# Designing an antibody against a bacterial S4 domain protein

The target is a bacterial RNA-binding S4 domain-containing protein: MTELKEIFINTETINLDQFLKWSGIFSTGGEAKIAITEGNVKVNGEIETKRSRKLKVSDMVEVNGNRLLVNRR

The starting antibody Fv, numbered sequentially along each chain: VH: EVQLVESGGGVVQPGGSLRLSCAASGFILRDGFMHWVRQAPGKGLEWVSVINGRAGKIYYADSVKGRFSISRDDSKNSLYLQMNSLRTEDTALYYCAKSKSRRSGFITTVTGGMDVWGQGTTVTVSS VL: QSVLTQPPSASGTPGQRVTISCSGSSSNIGSNSVNWYQQLPGTAPKLLIYSNNKRPSGVPDRFSGSKSGTSASLAISGLQSEDEADYYCAAWLSNLITVFGGGTKLTVL

Structure prediction before any mutation:
Amino acid sequence: MTELKEIFINTETINLDQFLKWSGIFSTGGEAKIAITEGNVKVNGEIETKRSRKLKVSDMVEVNGNRLLVNRR
Amino acid sequence: EVQLVESGGGVVQPGGSLRLSCAASGFILRDGFMHWVRQAPGKGLEWVSVINGRAGKIYYADSVKGRFSISRDDSKNSLYLQMNSLRTEDTALYYCAKSKSRRSGFITTVTGGMDVWGQGTTVTVSS
Amino acid sequence: QSVLTQPPSASGTPGQRVTISCSGSSSNIGSNSVNWYQQLPGTAPKLLIYSNNKRPSGVPDRFSGSKSGTSASLAISGLQSEDEADYYCAAWLSNLITVFGGGTKLTVL
């Protein structure tokens, strides 16, 4: 099972698709978009298919066994 | 040197309250995933609560939920456990602990493995 | 009844290999990272293994961890008298809570 990664963002919010690109979890941005639209991404435990879902500090994103906690500098 | 030192333990009657403190040195406590773990005399380890990093998400074991409250004071680099409505089964040595983490750029990788522990503070709940 | 089941005791002689099992379920060990702790008499726990099989700095390579299905195992090779301690497995669940096994008292004969 995977470790938790705190991903530090530079803004107050970030869109889910931008966050997954920023995190570097996927090899390509296309893979991130596919994962979201196919229902393979959870935000705070619930499946999210909206690429523009706004994330804020303390939101938890789960994808392919990775847990990503949104944090800010 | 990274250190955790607990205090505030004592003897109290059932139904009473105590507040435990955990002073951290050698790291910024607000950046850590901080835990309370207890051990009843002659028994195993029982996880009690966590407060996670700067995000501040808090979770409790079912056995203490509604009675215990974890908090921190960033200006004092300290973690607290407010224990209310104490029961005899809360008698234990209480440890604070920090999850192992490693920062690389804008990513901090955190494990569930607790790599820093204090020496504990004893709570005895008896009539 | 602990969520994670360990044998209450284990023993070996110096130089031997000893394993300590930790049995759980799909909701804990099957889906989550396993950690192992050593607790010497009268001391705080010490992290031995994290993320199933990784050793923190300073932990000798004769300690190893593994996970298969809903079970985990701690192996100690080249057993030494100072290894006499209590050993706990733990799982870090998806909601960030931790569950501990009941512990195994290891005796070095």

Every structure and outcome here comes from computation, with no affinities measured.

## CDR-H3 and CDR-L1

VH p.Phe106Asp with VL p.Asn32Gln yields a binder predicted to grip the target less firmly than the template, our best design so far. In CDR-H3, Phe106 rests against target Ile7 and Trp22 while its backbone hydrogen-bonds to Phe8. Asp keeps the Trp22 and Phe8 contacts and adds a salt bridge to target Arg73, but leaves Ile7. In CDR-L1, Gln32 loses Asn32's hydrogen bond to target Arg67. Either loss could be responsible.

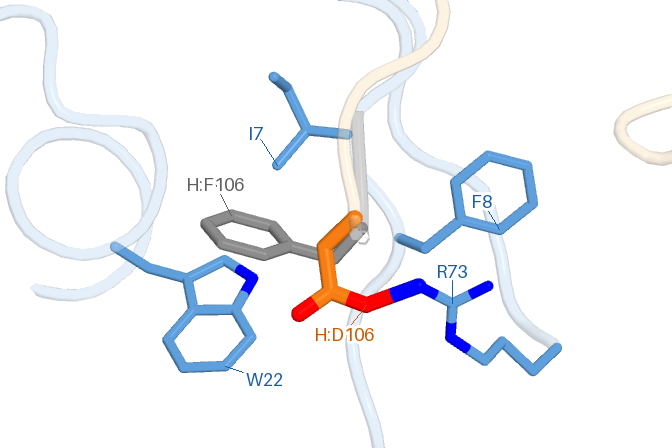
VH p.Phe106Asp beside target Ile7, Phe8, Trp22 and Arg73, with the old side chain in gray, the new in orange and the target in blue. Only one of the repeated predictions is pictured each time, with dashes for its possible hydrogen bonds; the text follows the consensus of the predictions, so the two can differ.

With VH p.Ile107Asn, affinity will probably fall sharply. Ile107 lies against Lys5 and Ile7 on the target's N-terminal strand, and the mutant cannot be placed reliably. A polar amide is presumably a poor partner for this hydrocarbon surface.

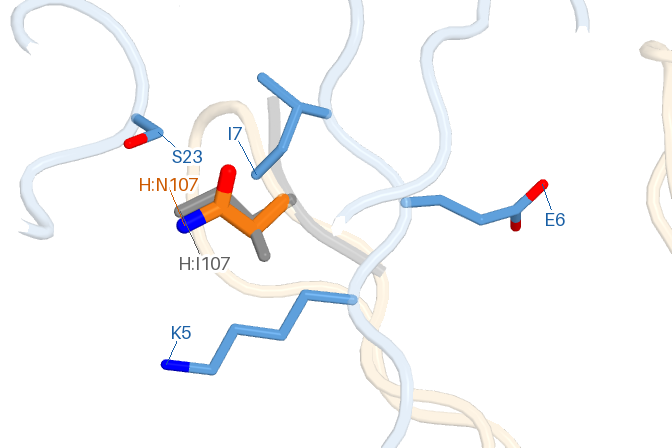
VH p.Ile107Asn with target Lys5, Glu6, Ile7 and Ser23.

Prediction puts VL p.Ser33Arg about level with the template. Ser33, in CDR-L1, only grazes target Met1 and Thr2, whereas Arg forms a salt bridge with Glu3. Exposed charge pairs often repay little more than the cost of displacing water, which may apply here. The template is unchanged.

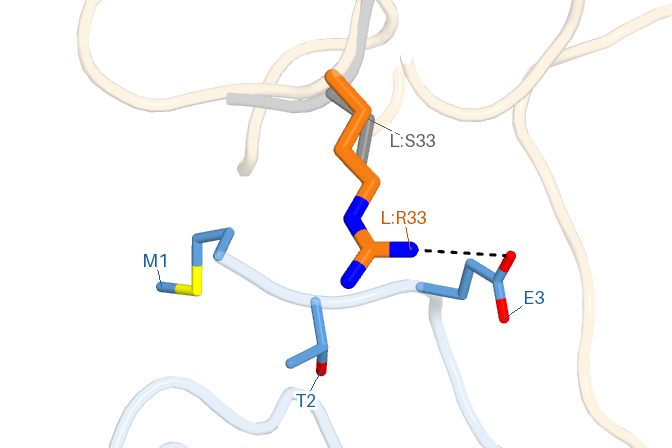
VL p.Ser33Arg with target Met1, Thr2 and Glu3.

## CDR-H2 and the target's termini

With VH p.Gly53Ile and VL p.Ser33Arg together, predicted binding improves greatly. Arg33 again pairs with target Glu3, now also lying against Thr2 and Glu3 and hydrogen-bonding to the Met1 backbone. In CDR-H2, Gly53 brushes target Glu6, and Ile53 makes no lasting contact, although neighboring VH Arg54 gains one with target Asn71.

Since Arg33 alone changes little, Ile53 appears to matter, by itself or in combination. Its own contacts don't explain why, but replacing a flexible glycine may steady the loop. Both mutations enter the template.

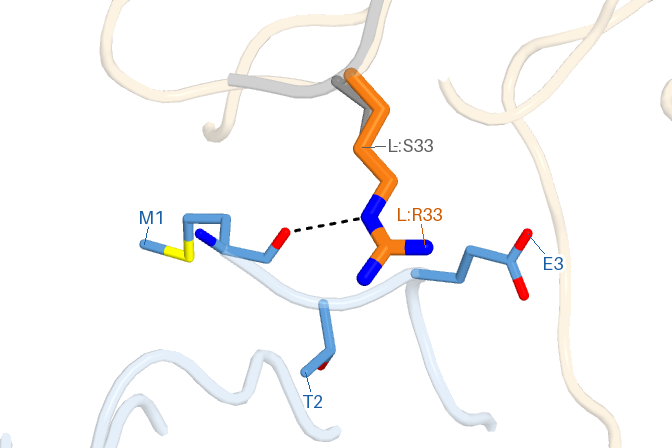
VL p.Ser33Arg in the double mutant, with target Met1, Thr2 and Glu3.

The mutant combining VH p.Gly56Asp and VL p.Ser51Met is thought to be much less able to bind. Gly56 in CDR-H2 skims target Ser58, and Ser51 in CDR-L2 hydrogen-bonds to target Glu3. No dependable complex emerges. Asp could strain a turn that needs glycine, and Met lacks the hydroxyl for Glu3, but the two effects cannot be separated.

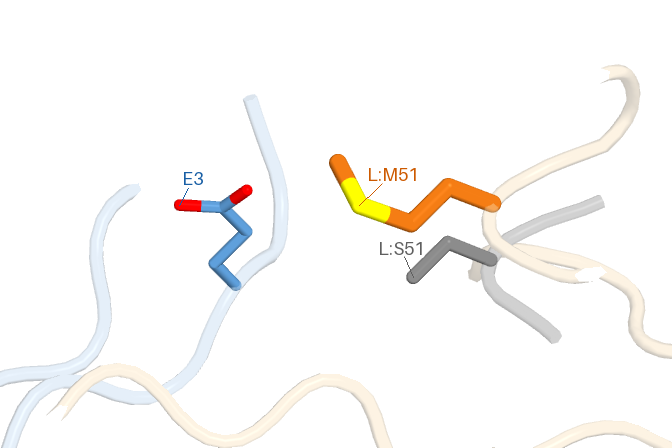
VL p.Ser51Met with target Glu3.

VH p.Arg54Tyr with VH p.Val110Met probably impairs binding severely. Arg54 touches target Asn71, though it sits near the like-charged Arg73. Val110, in CDR-H3, hydrogen-bonds backbone to backbone with target Leu4 and nestles against Leu4 and Glu6. The mutant's position is uncertain, so any charge relief from Tyr seems outweighed, perhaps by a poor fit of either new side chain.

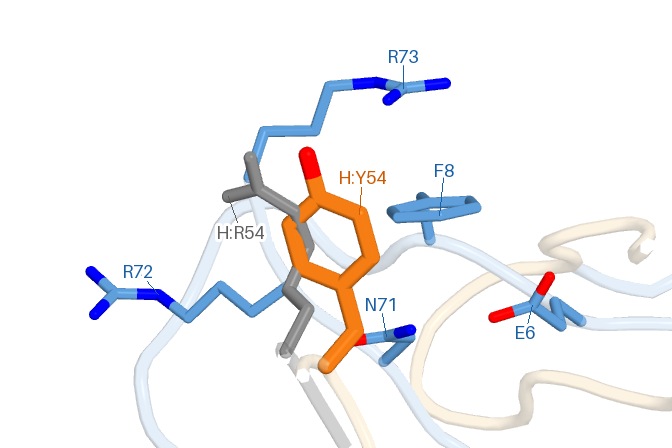
VH p.Arg54Tyr, laid onto the template's pose, with target Glu6, Phe8, Asn71, Arg72 and Arg73.

## Along the target's N-terminal strand

VH p.Thr108Ile with VL p.Ser31Gly gives a binder expected to hold the target about as firmly as the template does. Ile108 preserves Thr108's backbone hydrogen bond and side-chain contact with target Glu6, and also reaches Phe8. VL position 31 only skirts target Met1, before and after. Both Thr and Ile are β-branched and suit strands, which may explain the tolerance. Neither mutation is kept.

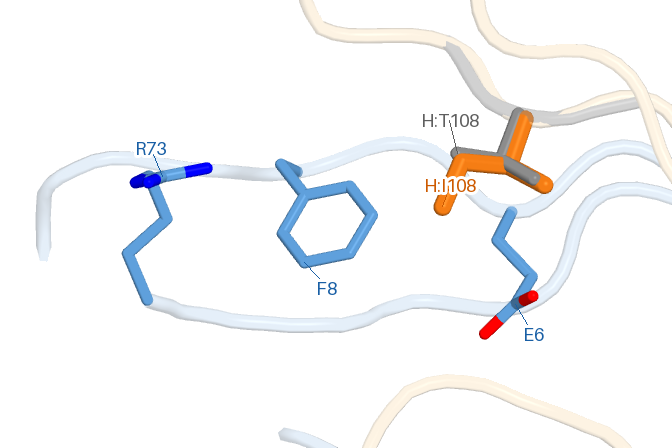
VH p.Thr108Ile with target Glu6, Phe8 and Arg73.

Given VH p.Thr109Asp and VH p.Thr111Glu, affinity is likely to drop steeply. Both CDR-H3 threonines lean on target Glu3, and the mutant finds no convincing binding mode. Repulsion is a plausible cause, since the mutations put negative charges beside a glutamate.

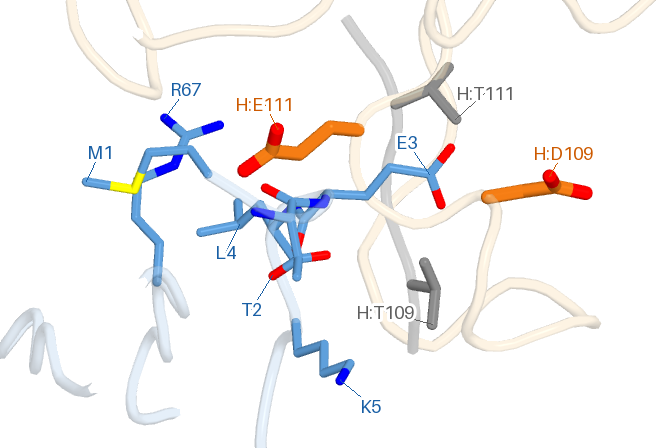
VH p.Thr109Asp and p.Thr111Glu, laid onto the template's pose, with target residues Met1 to Lys5 and Arg67.

VH p.Phe106Glu with VL p.Tyr50Gly is computed to fall far below the template. Like Asp, Glu106 retains target Phe8 and Trp22 but gives up Ile7. Framework residue Tyr50 has only a glancing contact with target Glu3, yet in this mutant VH Thr111 and VL Ser51 both lose Glu3 too. Tyr50 may support its neighbors, though either mutation could drive the decline.

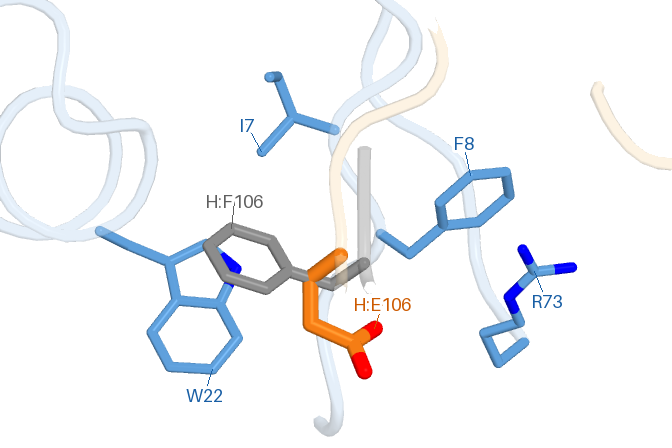
VH p.Phe106Glu with target Ile7, Phe8, Trp22 and Arg73.

Modelled binding worsens with VL p.Ser51Tyr. Serine's hydrogen bond to target Glu3 gives way to simple contact, and VL Arg33 no longer lies snugly against Glu3. Tyrosine has a hydroxyl too, but probably carries it too far out for this site.

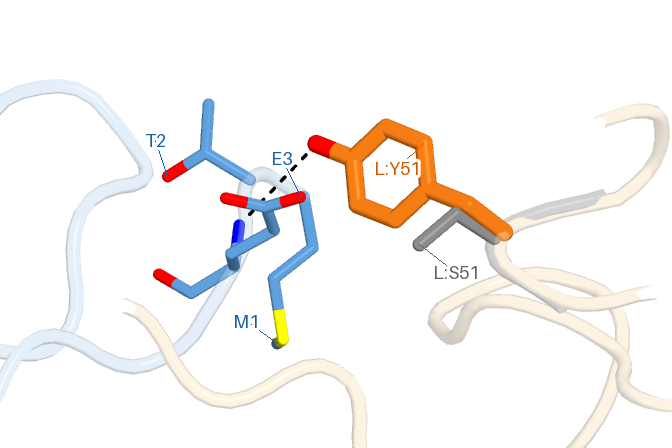
VL p.Ser51Tyr with target Met1, Thr2 and Glu3.

## CDR-H1 and CDR-H2 on the target's strands

The VH p.Phe33Trp mutant is predicted to be better able to bind. Phe33, in CDR-H1, covers target Leu4, Glu6 and Leu69. Trp keeps these contacts and hydrogen-bonds to Glu6, while VH Asn52 loses its own bond to that residue. The indole's advantage may be that it offers a broad nonpolar face and an NH donor in one rigid group. Trp33 joins the template.

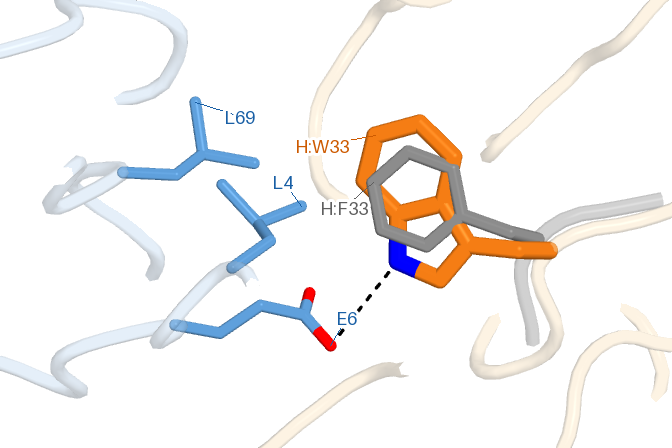
VH p.Phe33Trp with target Leu4, Glu6 and Leu69.

VH p.Ala55Thr probably weakens binding. Ala55, in CDR-H2, touches target Leu69 and hydrogen-bonds through its backbone to Ser58. Thr trades those interactions for contact with Val57, Ser58 and Asn71. VH Arg103 gains target Phe8, but VH Trp33 and Thr108 sit less closely against target Glu6, suggesting that the substitution shifts the fit beyond its own loop.

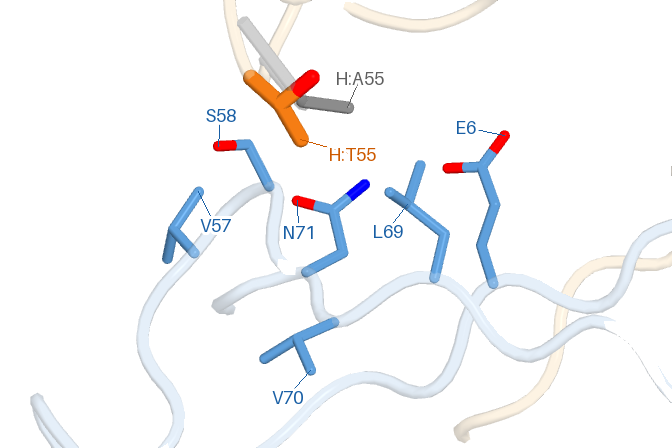
VH p.Ala55Thr with target Glu6, Val57, Ser58, Leu69 and Asn71.

## CDR-H3 beside target Ile7 and Trp22

VH p.Ile107Trp produces a binder modelled to grip far less firmly. Trp keeps target Lys5 and Ile7 and extends to Ser23. However, VH Phe106 loses its backbone bond to target Phe8, and VH Arg54 and Ala55 lose target Phe8 and Leu69, respectively. The bulky ring seems to pry the interface apart. Taken with the Asn result, this suggests a need for both nonpolar character and moderate size.

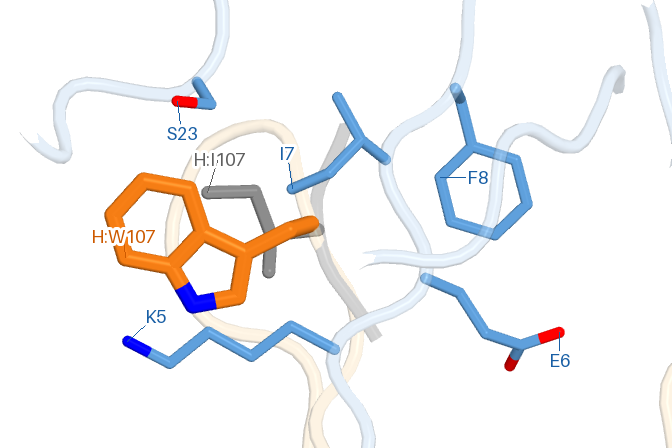
VH p.Ile107Trp with target Lys5, Glu6, Ile7, Phe8 and Ser23.

With VH p.Phe106Tyr and VH p.Val110His, affinity will probably decrease a great deal. Tyr106 adds a hydrogen bond to the target's Trp22 backbone but leaves Ile7. His110 keeps valine's contacts and hydrogen-bonds to target Glu6, as VH Asn52 now does again. Meanwhile, VH Trp33 and Thr108 loosen against Glu6, and VL Ser51 loses its bond to target Glu3. The new polar bonds apparently cannot offset the disturbed fit, whichever mutation causes it.

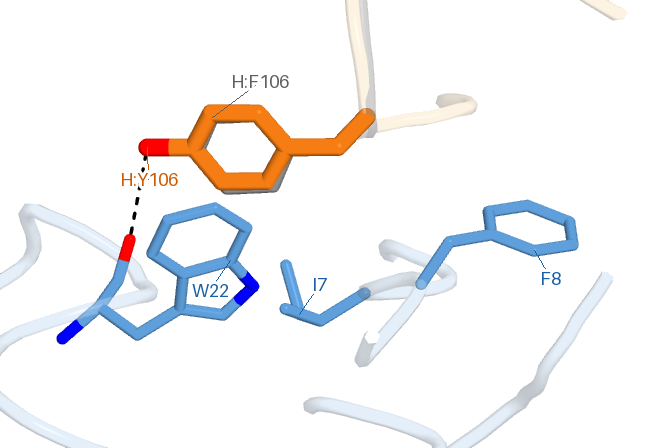
VH p.Phe106Tyr with target Ile7, Phe8 and Trp22.

Prediction places VH p.Phe106Gly far below the template. Without the ring, the contacts with target Ile7 and Trp22 disappear, along with the backbone bond to Phe8. Only faint contacts remain at this position, and VH Arg54 also loses target Phe8. This single mutant suggests that the phenyl ring anchors the loop and holds its backbone in place.

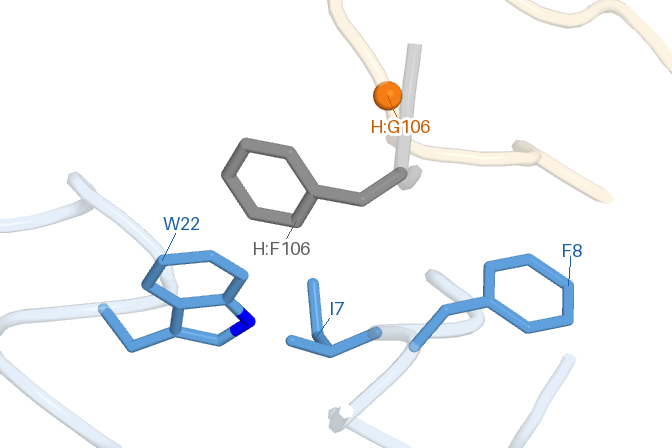
VH p.Phe106Gly with target Ile7, Phe8 and Trp22.

## CDR-H2 and CDR-H3 around target Glu6

Predicted binding deteriorates sharply with VH p.Ala55Ser. Ser still touches target Ser58 but, like Thr, loses the backbone bond to it and the Leu69 contact. VH Asn52 picks up target Glu6, Leu69 and Asn71, while VH Trp33 loosens against Glu6. Because even the smaller Ser does poorly, the trouble may be a hydroxyl where a plain methyl suits the leucine.

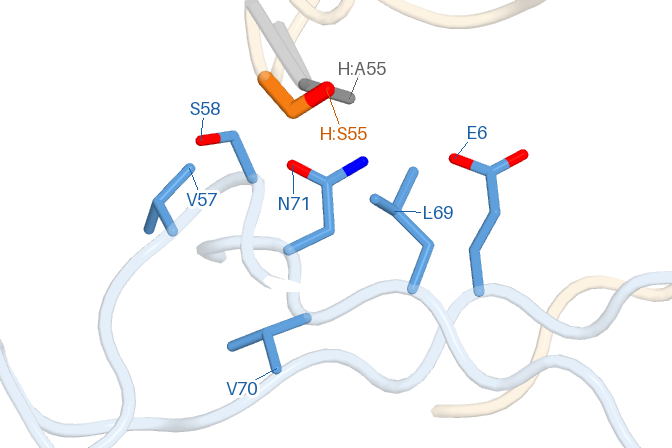
VH p.Ala55Ser with target Glu6, Val57, Ser58, Leu69 and Asn71.

The VH p.Arg54Phe mutant is expected to be much less able to bind. In this template, Arg54 lies against target Phe8 and Asn71 and hydrogen-bonds to the Arg72 backbone. Phe touches Phe8, Arg72 and Arg73 but cannot donate that bond. Other CDR-H2 residues gain contacts, while VH Ala55 loses target Leu69 and VH Thr108 and Val110 ease away from target Glu6. Arginine's long, flexible donor seems to suit this spot better than a ring, consistent with the earlier Tyr double mutant.

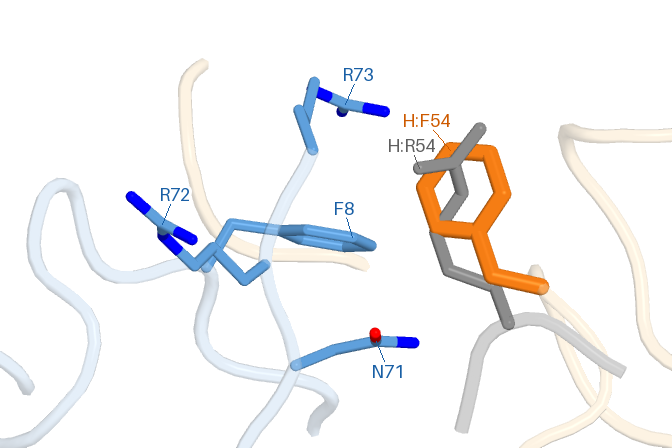
VH p.Arg54Phe with target Phe8, Asn71, Arg72 and Arg73.

VH p.Val110Lys probably damages binding badly. Val110 pairs with the target's Leu4 backbone and fits against Leu4 and Glu6, whereas the Lys mutant has no trustworthy placement. Although Glu6 offers an opposite charge, the space may only suit a compact side chain. That would also fit the Met and His double mutants.

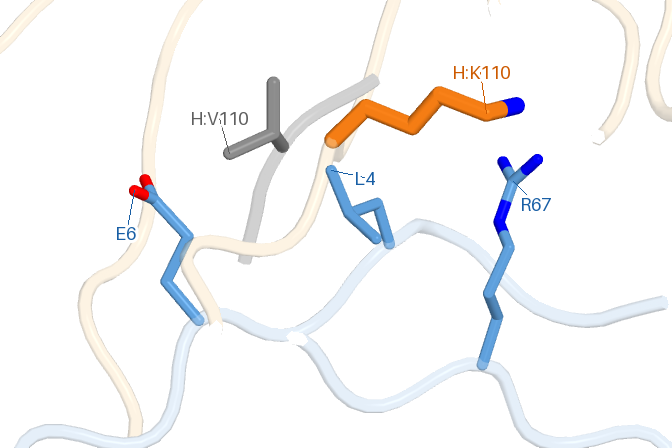
VH p.Val110Lys, laid onto the template's pose, with target Leu4, Glu6 and Arg67.

## What this target wants

The best design carries VH p.Phe33Trp, VH p.Gly53Ile and VL p.Ser33Arg. It has a confidently modelled interface and is predicted to bind far better than the starting antibody.

Its sequence: VH: EVQLVESGGGVVQPGGSLRLSCAASGFILRDGWMHWVRQAPGKGLEWVSVINIRAGKIYYADSVKGRFSISRDDSKNSLYLQMNSLRTEDTALYYCAKSKSRRSGFITTVTGGMDVWGQGTTVTVSS VL: QSVLTQPPSASGTPGQRVTISCSGSSSNIGSNRVNWYQQLPGTAPKLLIYSNNKRPSGVPDRFSGSKSGTSASLAISGLQSEDEADYYCAAWLSNLITVFGGGTKLTVL

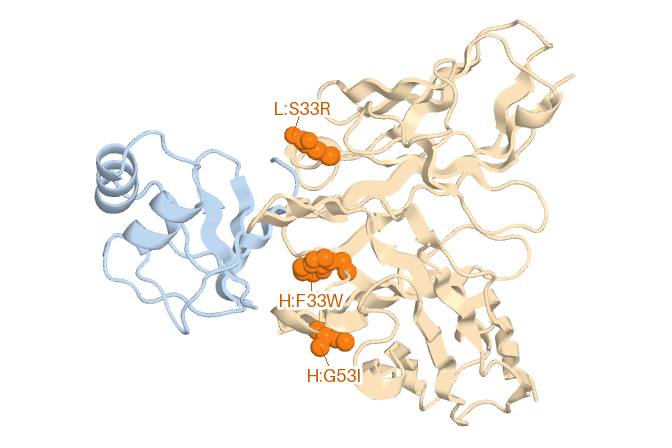
The final complex, with the target in pale blue, the binder in pale orange and the side chains that differ from the start as orange spheres.

The predictions favor a CDR-H3 that runs along the target's N-terminal strand, with VH positions 106, 108 and 110 bonding backbone to backbone with target Phe8, Glu6 and Leu4. They prefer Phe at VH 106, where every replacement loses target Ile7, a medium-sized nonpolar Ile at 107 and a compact Val at 110. VH 108 appears to accept Thr or Ile.

Beside that strand, they favor VH Trp33, which covers target Leu4 and Leu69 while bonding to Glu6. In CDR-H2, they favor Arg54 reaching the target's Arg72 backbone, a small nonpolar Ala55 against target Leu69, and Ile53, whose role may be indirect. Around target Glu3, the preferred set is neutral threonines at VH 109 and 111, a short hydroxyl at VL 51 and Arg at VL 33, the last tested to advantage only alongside VH Ile53.

The predictions argue against acidic residues near target Glu3, rings at VH 54, hydroxyls at VH 55 and extra bulk at VH 107 or 110. A new salt bridge or hydrogen bond seldom seems to pay here if it costs the close nonpolar fit along the strand.